The target is the dinitrogenase iron-molybdenum cofactor biosynthesis domain-containing protein from Desulfurobacteriaceae.

Target sequence: MRIAVPVNEDNGLDSTICEHFGHAPYFAIIDVEGESINLSIFPNPAVEHAAGQIPRMLAEKGVNMIIASRMGEKAKLFFKQFGIEAVTGASGTLKDIISRITA

Starting minibinder sequence: DEEEEFSEELMRELMRFIRIYMALNMGEEARREFREYRSRMSDRELFRYILRRYRDDPDFMEAIRSFMENLRRRMEEEEEERRRRQ

Modelled complex:
Amino acid sequence: MRIAVPVNEDNGLDSTICEHFGHAPYFAIIDVEGESINLSIFPNPAVEHAAGQIPRMLAEKGVNMIIASRMGEKAKLFFKQFGIEAVTGASGTLKDIISRITA
Amino acid sequence: DEEEEFSEELMRELMRFIRIYMALNMGEEARREFREYRSRMSDRELFRYILRRYRDDPDFMEAIRSFMENLRRRMEEEEEERRRRQ
Repeated sequence: MRIAVPVNEDNGLDSTICEHFGHAPYFAIIDVEGESINLSIFPNPAVEHAAGQIPRMLAEKGVNMIIASRMGEKAKLFFKQFGIEAVTGASGTLKDIISRITA
Repeated sequence: DEEEEFSEELMRELMRFIRIYMALNMGEEARREFREYRSRMSDRELFRYILRRYRDDPDFMEAIRSFMENLRRRMEEEEEERRRRQ
């Protein structure tokens, strides 16, 4: 399973969740395979504001899920159209998120 | 049951989604209970338990249904792509 998380920094596990995925300067990719977890972070390549650009970009990277703080219903529908399930309610750092999903 | 249509690989993905959803949206007691049963049940048995246990949680039931739709679409796309290669 490949999970995307919008983050404010490229600071490894100390990176904080960006509350608005559309303005996130970076995306973290968390790969979960059995007990193994792999983390990578890349700059958000979305140069201009086009709706659907982020969901399409993440789908092309094989993302199955986006973990976010909040997300509007319209955005959730866009992600769903690209086969990406949005799960909201996350806060804090990537360390906090990974700790909770691995416990 | 609808879960019977999924391979063991897809059932593992579904149960991984459920675990992540619970980790982000449920309290410690629910998470502890889930971990306890996961150690003693197959993925299919655990899925049936989750559907029964949380049937009155509309947000959780809708999230599960939505993810299952994504899995079905992925199955259809992979099957279609396979046909085109042959």

All structures and binding outcomes here are computed, and none has been checked by experiment.

Problem: Does changing the binder's tyrosine 21 to phenylalanine impair binding?

Solution: No, predicted binding is left intact, and the starting design remains the reference, the best design so far. Either ring, on helix 1, only grazes target Val87, which suggests that the hydroxyl adds little.

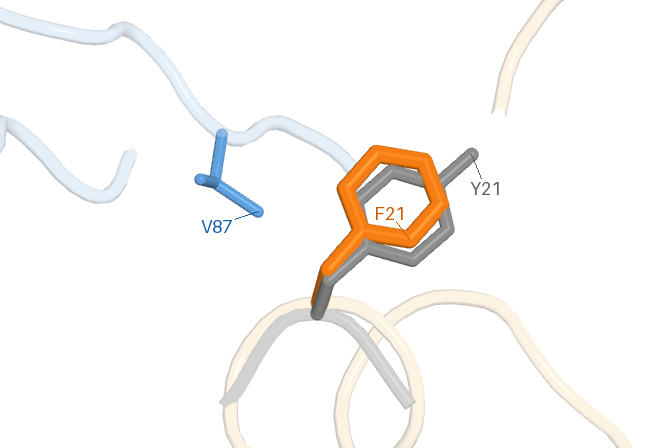
Tyrosine 21 to phenylalanine beside target Val87, with the old side chain gray, the new one orange and target residues blue. In every panel, a dashed line is a polar contact in that particular model; some don't hold up in repeat predictions, and the text doesn't count them.

Problem: Should the isoleucine 20 to phenylalanine variant bind worse than the reference?

Solution: Yes, it is predicted to bind worse. On helix 1, the ring keeps isoleucine's contacts with target Met65 and Ile101 and adds Met1 and Ile3, but binder Ser66 loses its hydrogen bond to target Lys80. The extra bulk may shift how the binder sits.

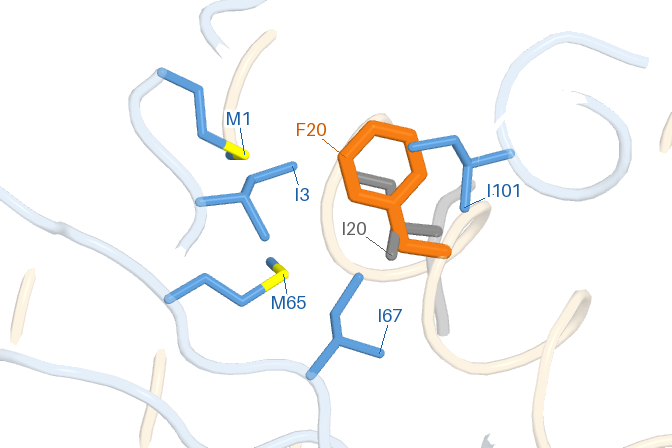
Isoleucine 20 to phenylalanine among target Met1, Ile3, Met65, Ile67 and Ile101.

Problem: Is arginine 38 to lysine predicted to strengthen or weaken binding?

Solution: Neither; predicted binding stays about the same, and the reference stands. The arginine on helix 2 only brushes target Ala103, so little seems lost when lysine makes no lasting contact.

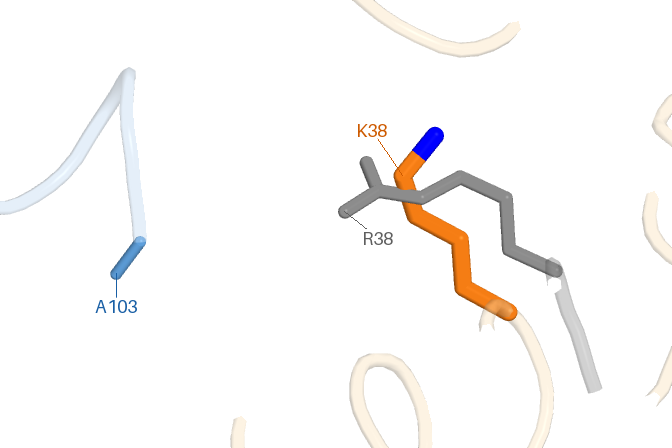
Arginine 38 to lysine near target Ala103.

Problem: Do glutamate 13 to glutamine, alanine 23 to isoleucine, arginine 65 to phenylalanine and serine 66 to arginine together reduce affinity?

Solution: Yes, predicted affinity falls sharply. In the reference, binder Ala23 lies against target Arg100 and Ile101, while Ser66 on helix 4 hydrogen-bonds to target Lys80 and Glu85. Larger residues might crowd both sites, but the variant cannot be placed reliably, and no single change can be blamed.

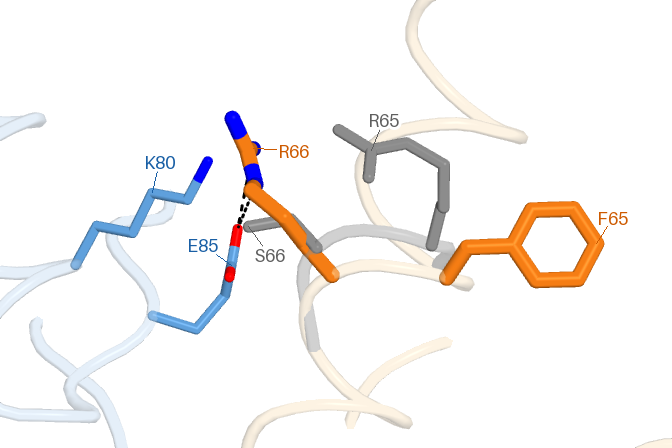
Serine 66 to arginine and arginine 65 to phenylalanine, with target Lys80 and Glu85.

Problem: Are leucine 10 to glutamate and alanine 23 to leucine tolerated without loss of affinity?

Solution: No, the pair is predicted to lose affinity. Binder position 10 has no stable target contact either way. Leu23 still touches target Arg100 but loses alanine's backbone hydrogen bond to it and the packing on target Ile101. Binder Leu24 also leaves target Ile67. Crowding at position 23 is plausible, though this round does not isolate it.

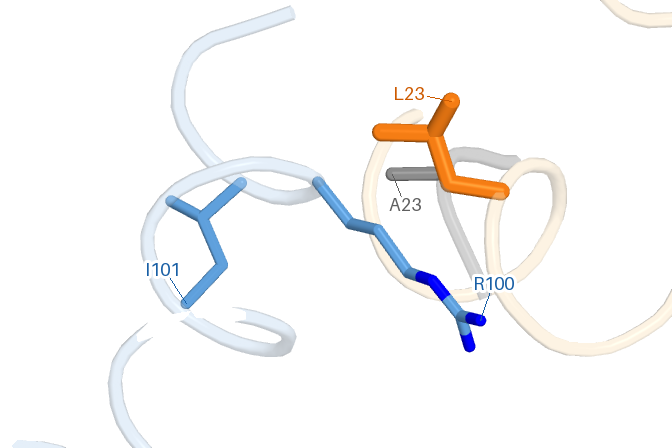
Alanine 23 to leucine beside target Arg100 and Ile101.

Problem: Does combining tyrosine 21 to serine, asparagine 25 to isoleucine, phenylalanine 67 to leucine and arginine 73 to isoleucine impair binding?

Solution: Yes, predicted binding is severely impaired. In the reference, binder Asn25 and Arg73 hydrogen-bond to the backbone of target Thr88 and Lys80, respectively. Isoleucine side chains cannot do this, which may contribute, but the modelled complex is too uncertain to show new contacts.

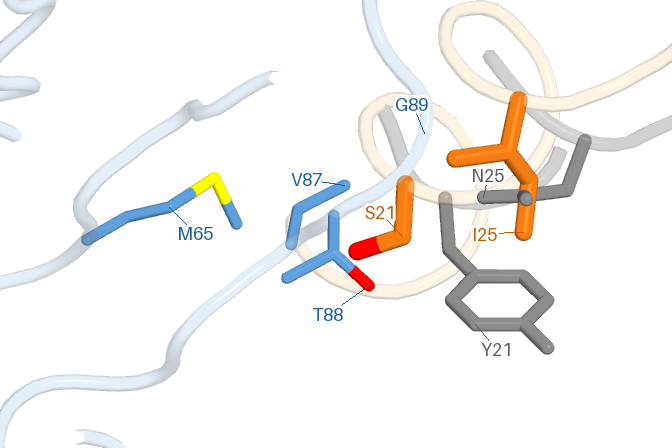
Asparagine 25 to isoleucine and tyrosine 21 to serine, with target Met65, Val87, Thr88 and Gly89.

Problem: Should a variant with phenylalanine 17 to tyrosine, arginine 38 to lysine, serine 66 to phenylalanine and phenylalanine 67 to leucine bind worse than the reference?

Solution: Yes, weaker binding is expected. Binder Phe17, Ser66 and Phe67 all meet target Glu85 in the reference, and phenylalanine cannot supply serine's hydrogen bonds. Disruption of that patch is only an inference, since no dependable bound arrangement emerges.

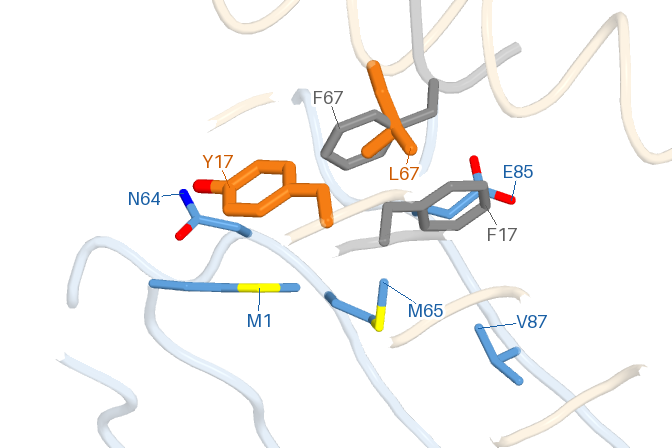
Phenylalanine 17 to tyrosine and phenylalanine 67 to leucine, with target Met1, Met65, Glu85 and Val87.

Problem: Are glutamate 13 to arginine, isoleucine 20 to glutamate, leucine 24 to valine and asparagine 25 to glutamine together predicted to strengthen or weaken binding?

Solution: They are predicted to weaken it greatly. Binder Ile20 and Leu24 cover a hydrophobic patch formed by target Met65, Ile67 and Ile101. Burying a glutamate there would probably be costly, though the changes come together and the variant's placement is unresolved.

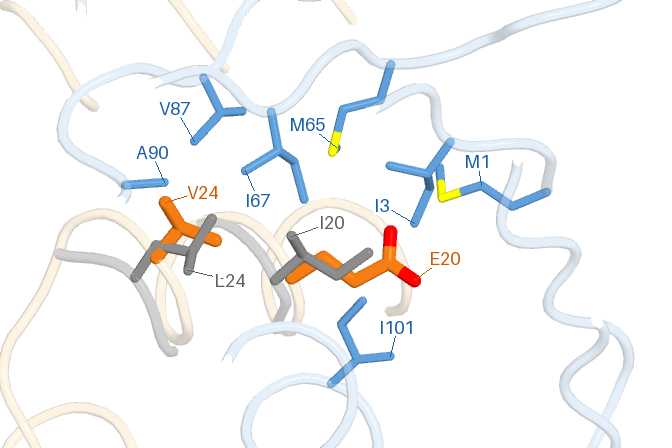
Leucine 24 to valine and isoleucine 20 to glutamate, with target Met65, Ile67, Val87 and Ile101.

Problem: Do arginine 16 to leucine and glutamate 81 to arginine reduce affinity?

Solution: No, they raise predicted affinity greatly, and both enter the reference. Leu16 on helix 1 rests on target Met1 and Val32, as arginine does, and binder Glu13 now packs against target Met1. Leucine plausibly suits these nonpolar neighbours better than a charged residue. Position 81 on helix 4 makes no lasting target contact, but its contribution cannot be excluded.

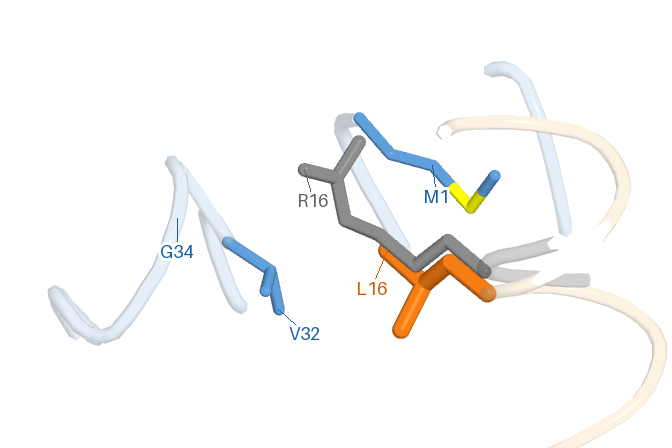
Arginine 16 to leucine beside target Met1, Val32 and Gly34.

Problem: Are glutamate 13 to leucine and alanine 63 to isoleucine tolerated without loss of affinity?

Solution: No, a large loss is predicted. Binder Glu13 packs against target Met1 and binder Ala63 grazes target Glu85, whereas neither replacement holds a contact. Binder Leu16 loses target Val32, and binder Phe17 trades target Glu85 and Val87 for Met1 and Asn64, suggesting that helix 1 slips.

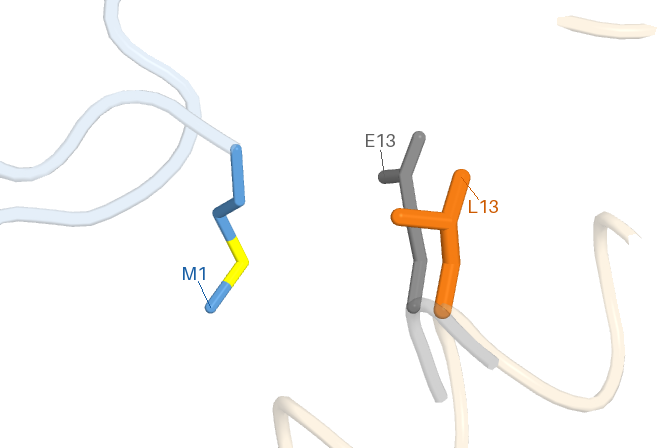
Glutamate 13 to leucine near target Met1.

Problem: Does isoleucine 20 to valine impair binding?

Solution: No, it improves predicted binding and joins the reference. Valine keeps the contacts that isoleucine now makes with target Met65, Ile67 and Ile101, and both it and binder Tyr21 gain packing on target Val87. Taken with the phenylalanine result, this suggests that a smaller hydrophobic residue lets the helix settle better.

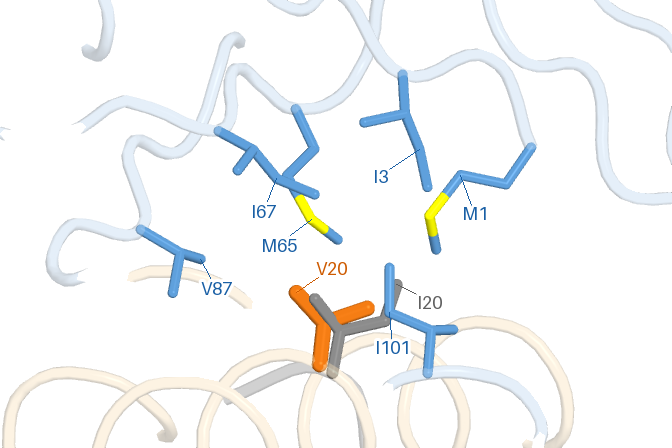
Isoleucine 20 to valine among target Met65, Ile67, Val87 and Ile101.

Problem: Should a variant with arginine 19 to lysine, alanine 23 to serine, arginine 31 to glutamine and asparagine 70 to isoleucine bind worse than the reference?

Solution: No, it is expected to bind better, and all four changes are carried forward. On helix 4, Ile70 gives up asparagine's hydrogen bond to target Glu85 but extends its packing from target Gly83 to Ile84 and Glu85. Gln31 on helix 2 removes a positive charge near target Arg100, probably easing repulsion. Binder Lys19 keeps a hydrogen bond to the backbone of target Ile101 and adds one to Ala103, while binder Ser23 preserves the contacts with target Arg100.

Elsewhere, binder Leu24 gains target Gly89 and Arg100, and binder Val20 loses target Met65, Val87 and Ile101. No one change can take the credit.

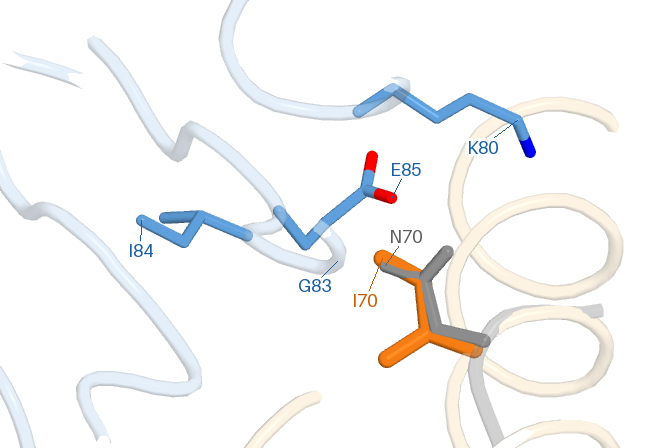
Asparagine 70 to isoleucine beside target Lys80, Gly83, Ile84 and Glu85.

Problem: Are glutamate 4 to aspartate and leucine 51 to alanine predicted to strengthen or weaken binding?

Solution: Neither; predicted binding is about the same, so the reference stays. Binder position 4, in a loop, and position 51, on helix 3, hold no target contact before or after.

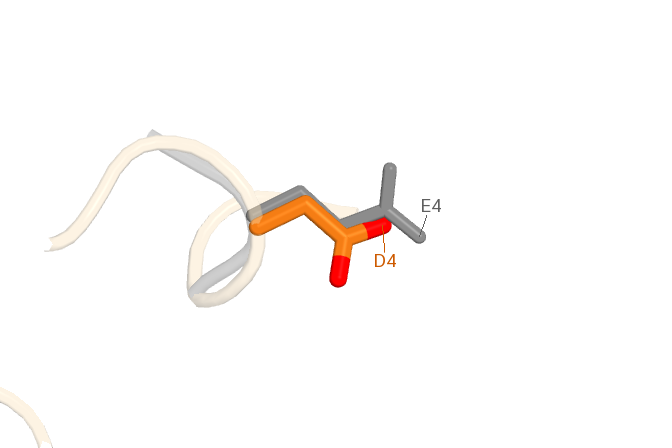
Glutamate 4 to aspartate, with no target residue close enough to draw.

Problem: Does tyrosine 21 to phenylalanine reduce the affinity of the current reference?

Solution: No, computed affinity is left much as it is, and tyrosine stays. Packing against target Val87 fades to a light touch, yet the hydroxyl again seems dispensable.

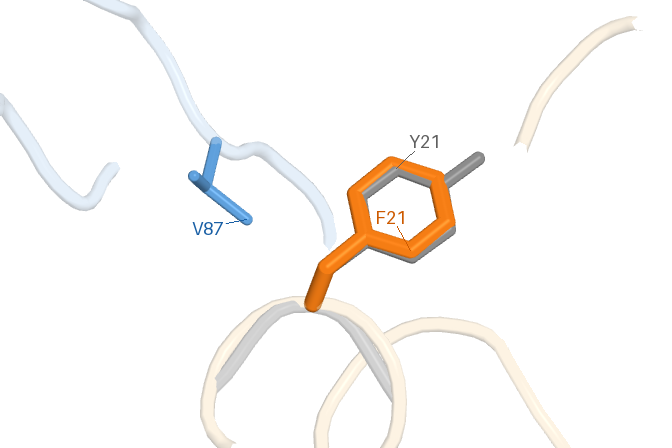
Tyrosine 21 to phenylalanine beside target Val87.

Problem: Is leucine 51 to alanine alone tolerated without loss of affinity?

Solution: Yes, predicted affinity is essentially unchanged, and the reference is kept. Neither side chain engages the target, in agreement with the paired round.

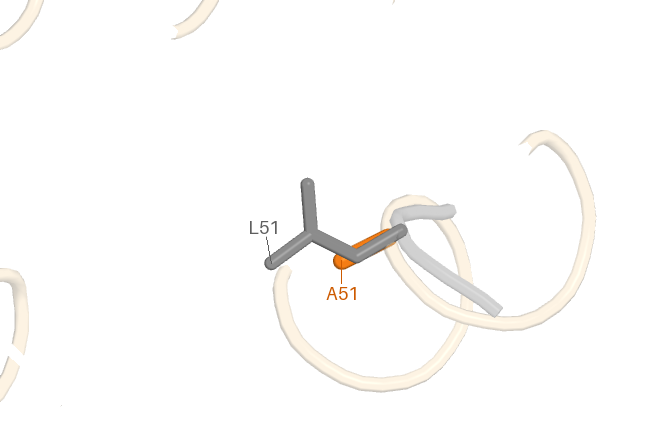
Leucine 51 to alanine, with no target residue near enough to show.

Problem: Do phenylalanine 17 to tyrosine, asparagine 25 to tyrosine, glutamate 69 to lysine and isoleucine 70 to valine together impair binding?

Solution: Yes, predicted binding is greatly impaired. Binder Tyr17 keeps the packing on target Met65, Glu85 and Val87, and binder Tyr25 adds contacts with target Val87 and Thr88. On helix 4, however, Lys69 forfeits glutamate's salt bridge to target Lys80, and the shorter Val70 reaches only target Gly83. These losses may outweigh the gains, though the changes are not tested separately.

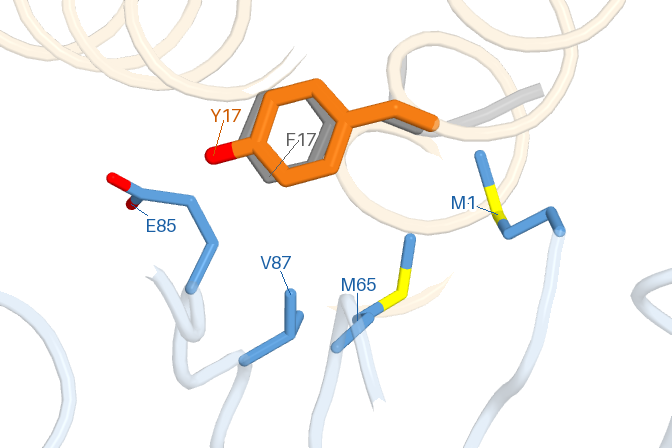
Phenylalanine 17 to tyrosine among target Met1, Met65, Glu85 and Val87.

Problem: Should a variant with serine 23 to alanine, isoleucine 50 to leucine, glutamate 69 to arginine and isoleucine 70 to arginine bind worse than the reference?

Solution: Yes, it is predicted to bind far worse. Binder Ala23 keeps serine's contacts, and position 50 on helix 3 stays off the interface. Binder Arg69 replaces the salt bridge with a like charge beside target Lys80. Binder Arg70 hydrogen-bonds to the backbone of target Gly83 but loses Ile84 and Glu85. As in the previous round, positions 69 and 70 are likely contributors whose effects cannot be separated.

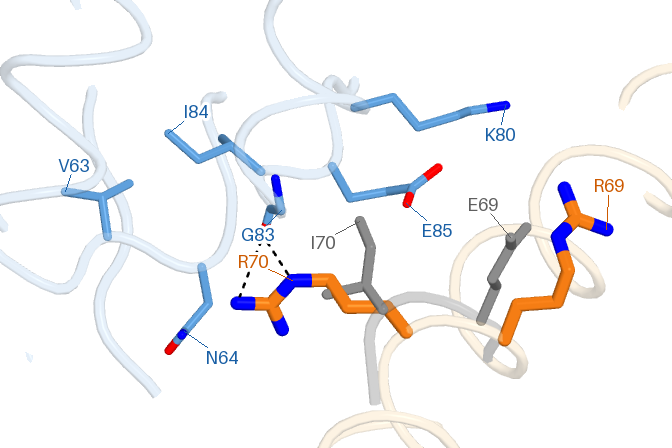
Isoleucine 70 to arginine and glutamate 69 to arginine, with target Lys80, Gly83, Ile84 and Glu85.

The best design overall carries Leu16, Lys19, Val20, Ser23, Gln31, Ile70 and Arg81. It is predicted to bind far better than the start, and its interface is modelled with confidence.

Final sequence: DEEEEFSEELMRELMLFIKVYMSLNMGEEAQREFREYRSRMSDRELFRYILRRYRDDPDFMEAIRSFMEILRRRMEEEEERRRRRQ

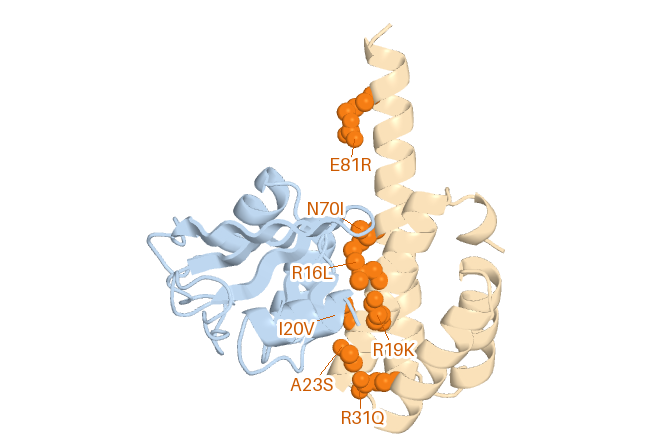
The final complex, with the target pale blue, the binder pale orange and side chains that differ from the start as orange spheres.

The predictions favor a binder that meets this target with helices 1 and 4. On helix 1, they favor hydrophobic side chains of the appropriate size: leucine at 16 against target Met1 and Val32, phenylalanine at 17 over target Met65, Glu85 and Val87, valine at 20 against target Ile67, and leucine at 24 by target Gly89 and Ala90. Position 21 accepts tyrosine or phenylalanine, and the better designs keep glutamate at 13 and a small residue at 23. Binder Lys19 and Asn25 supply hydrogen bonds to the target's backbone.

On helix 4, the favored set is serine at 66 for hydrogen bonds to target Lys80 and Glu85, phenylalanine at 67 against target Glu85, glutamate at 69 for the salt bridge, and isoleucine at 70 along target Gly83 to Glu85.

The predictions argue against a bulky ring at binder position 20. With less certainty, because the evidence comes from combined changes, they also discourage charge at 20, large residues at 23 or 66, and positive charge at 31, 69 or 70, near the target's own Arg100 and Lys80.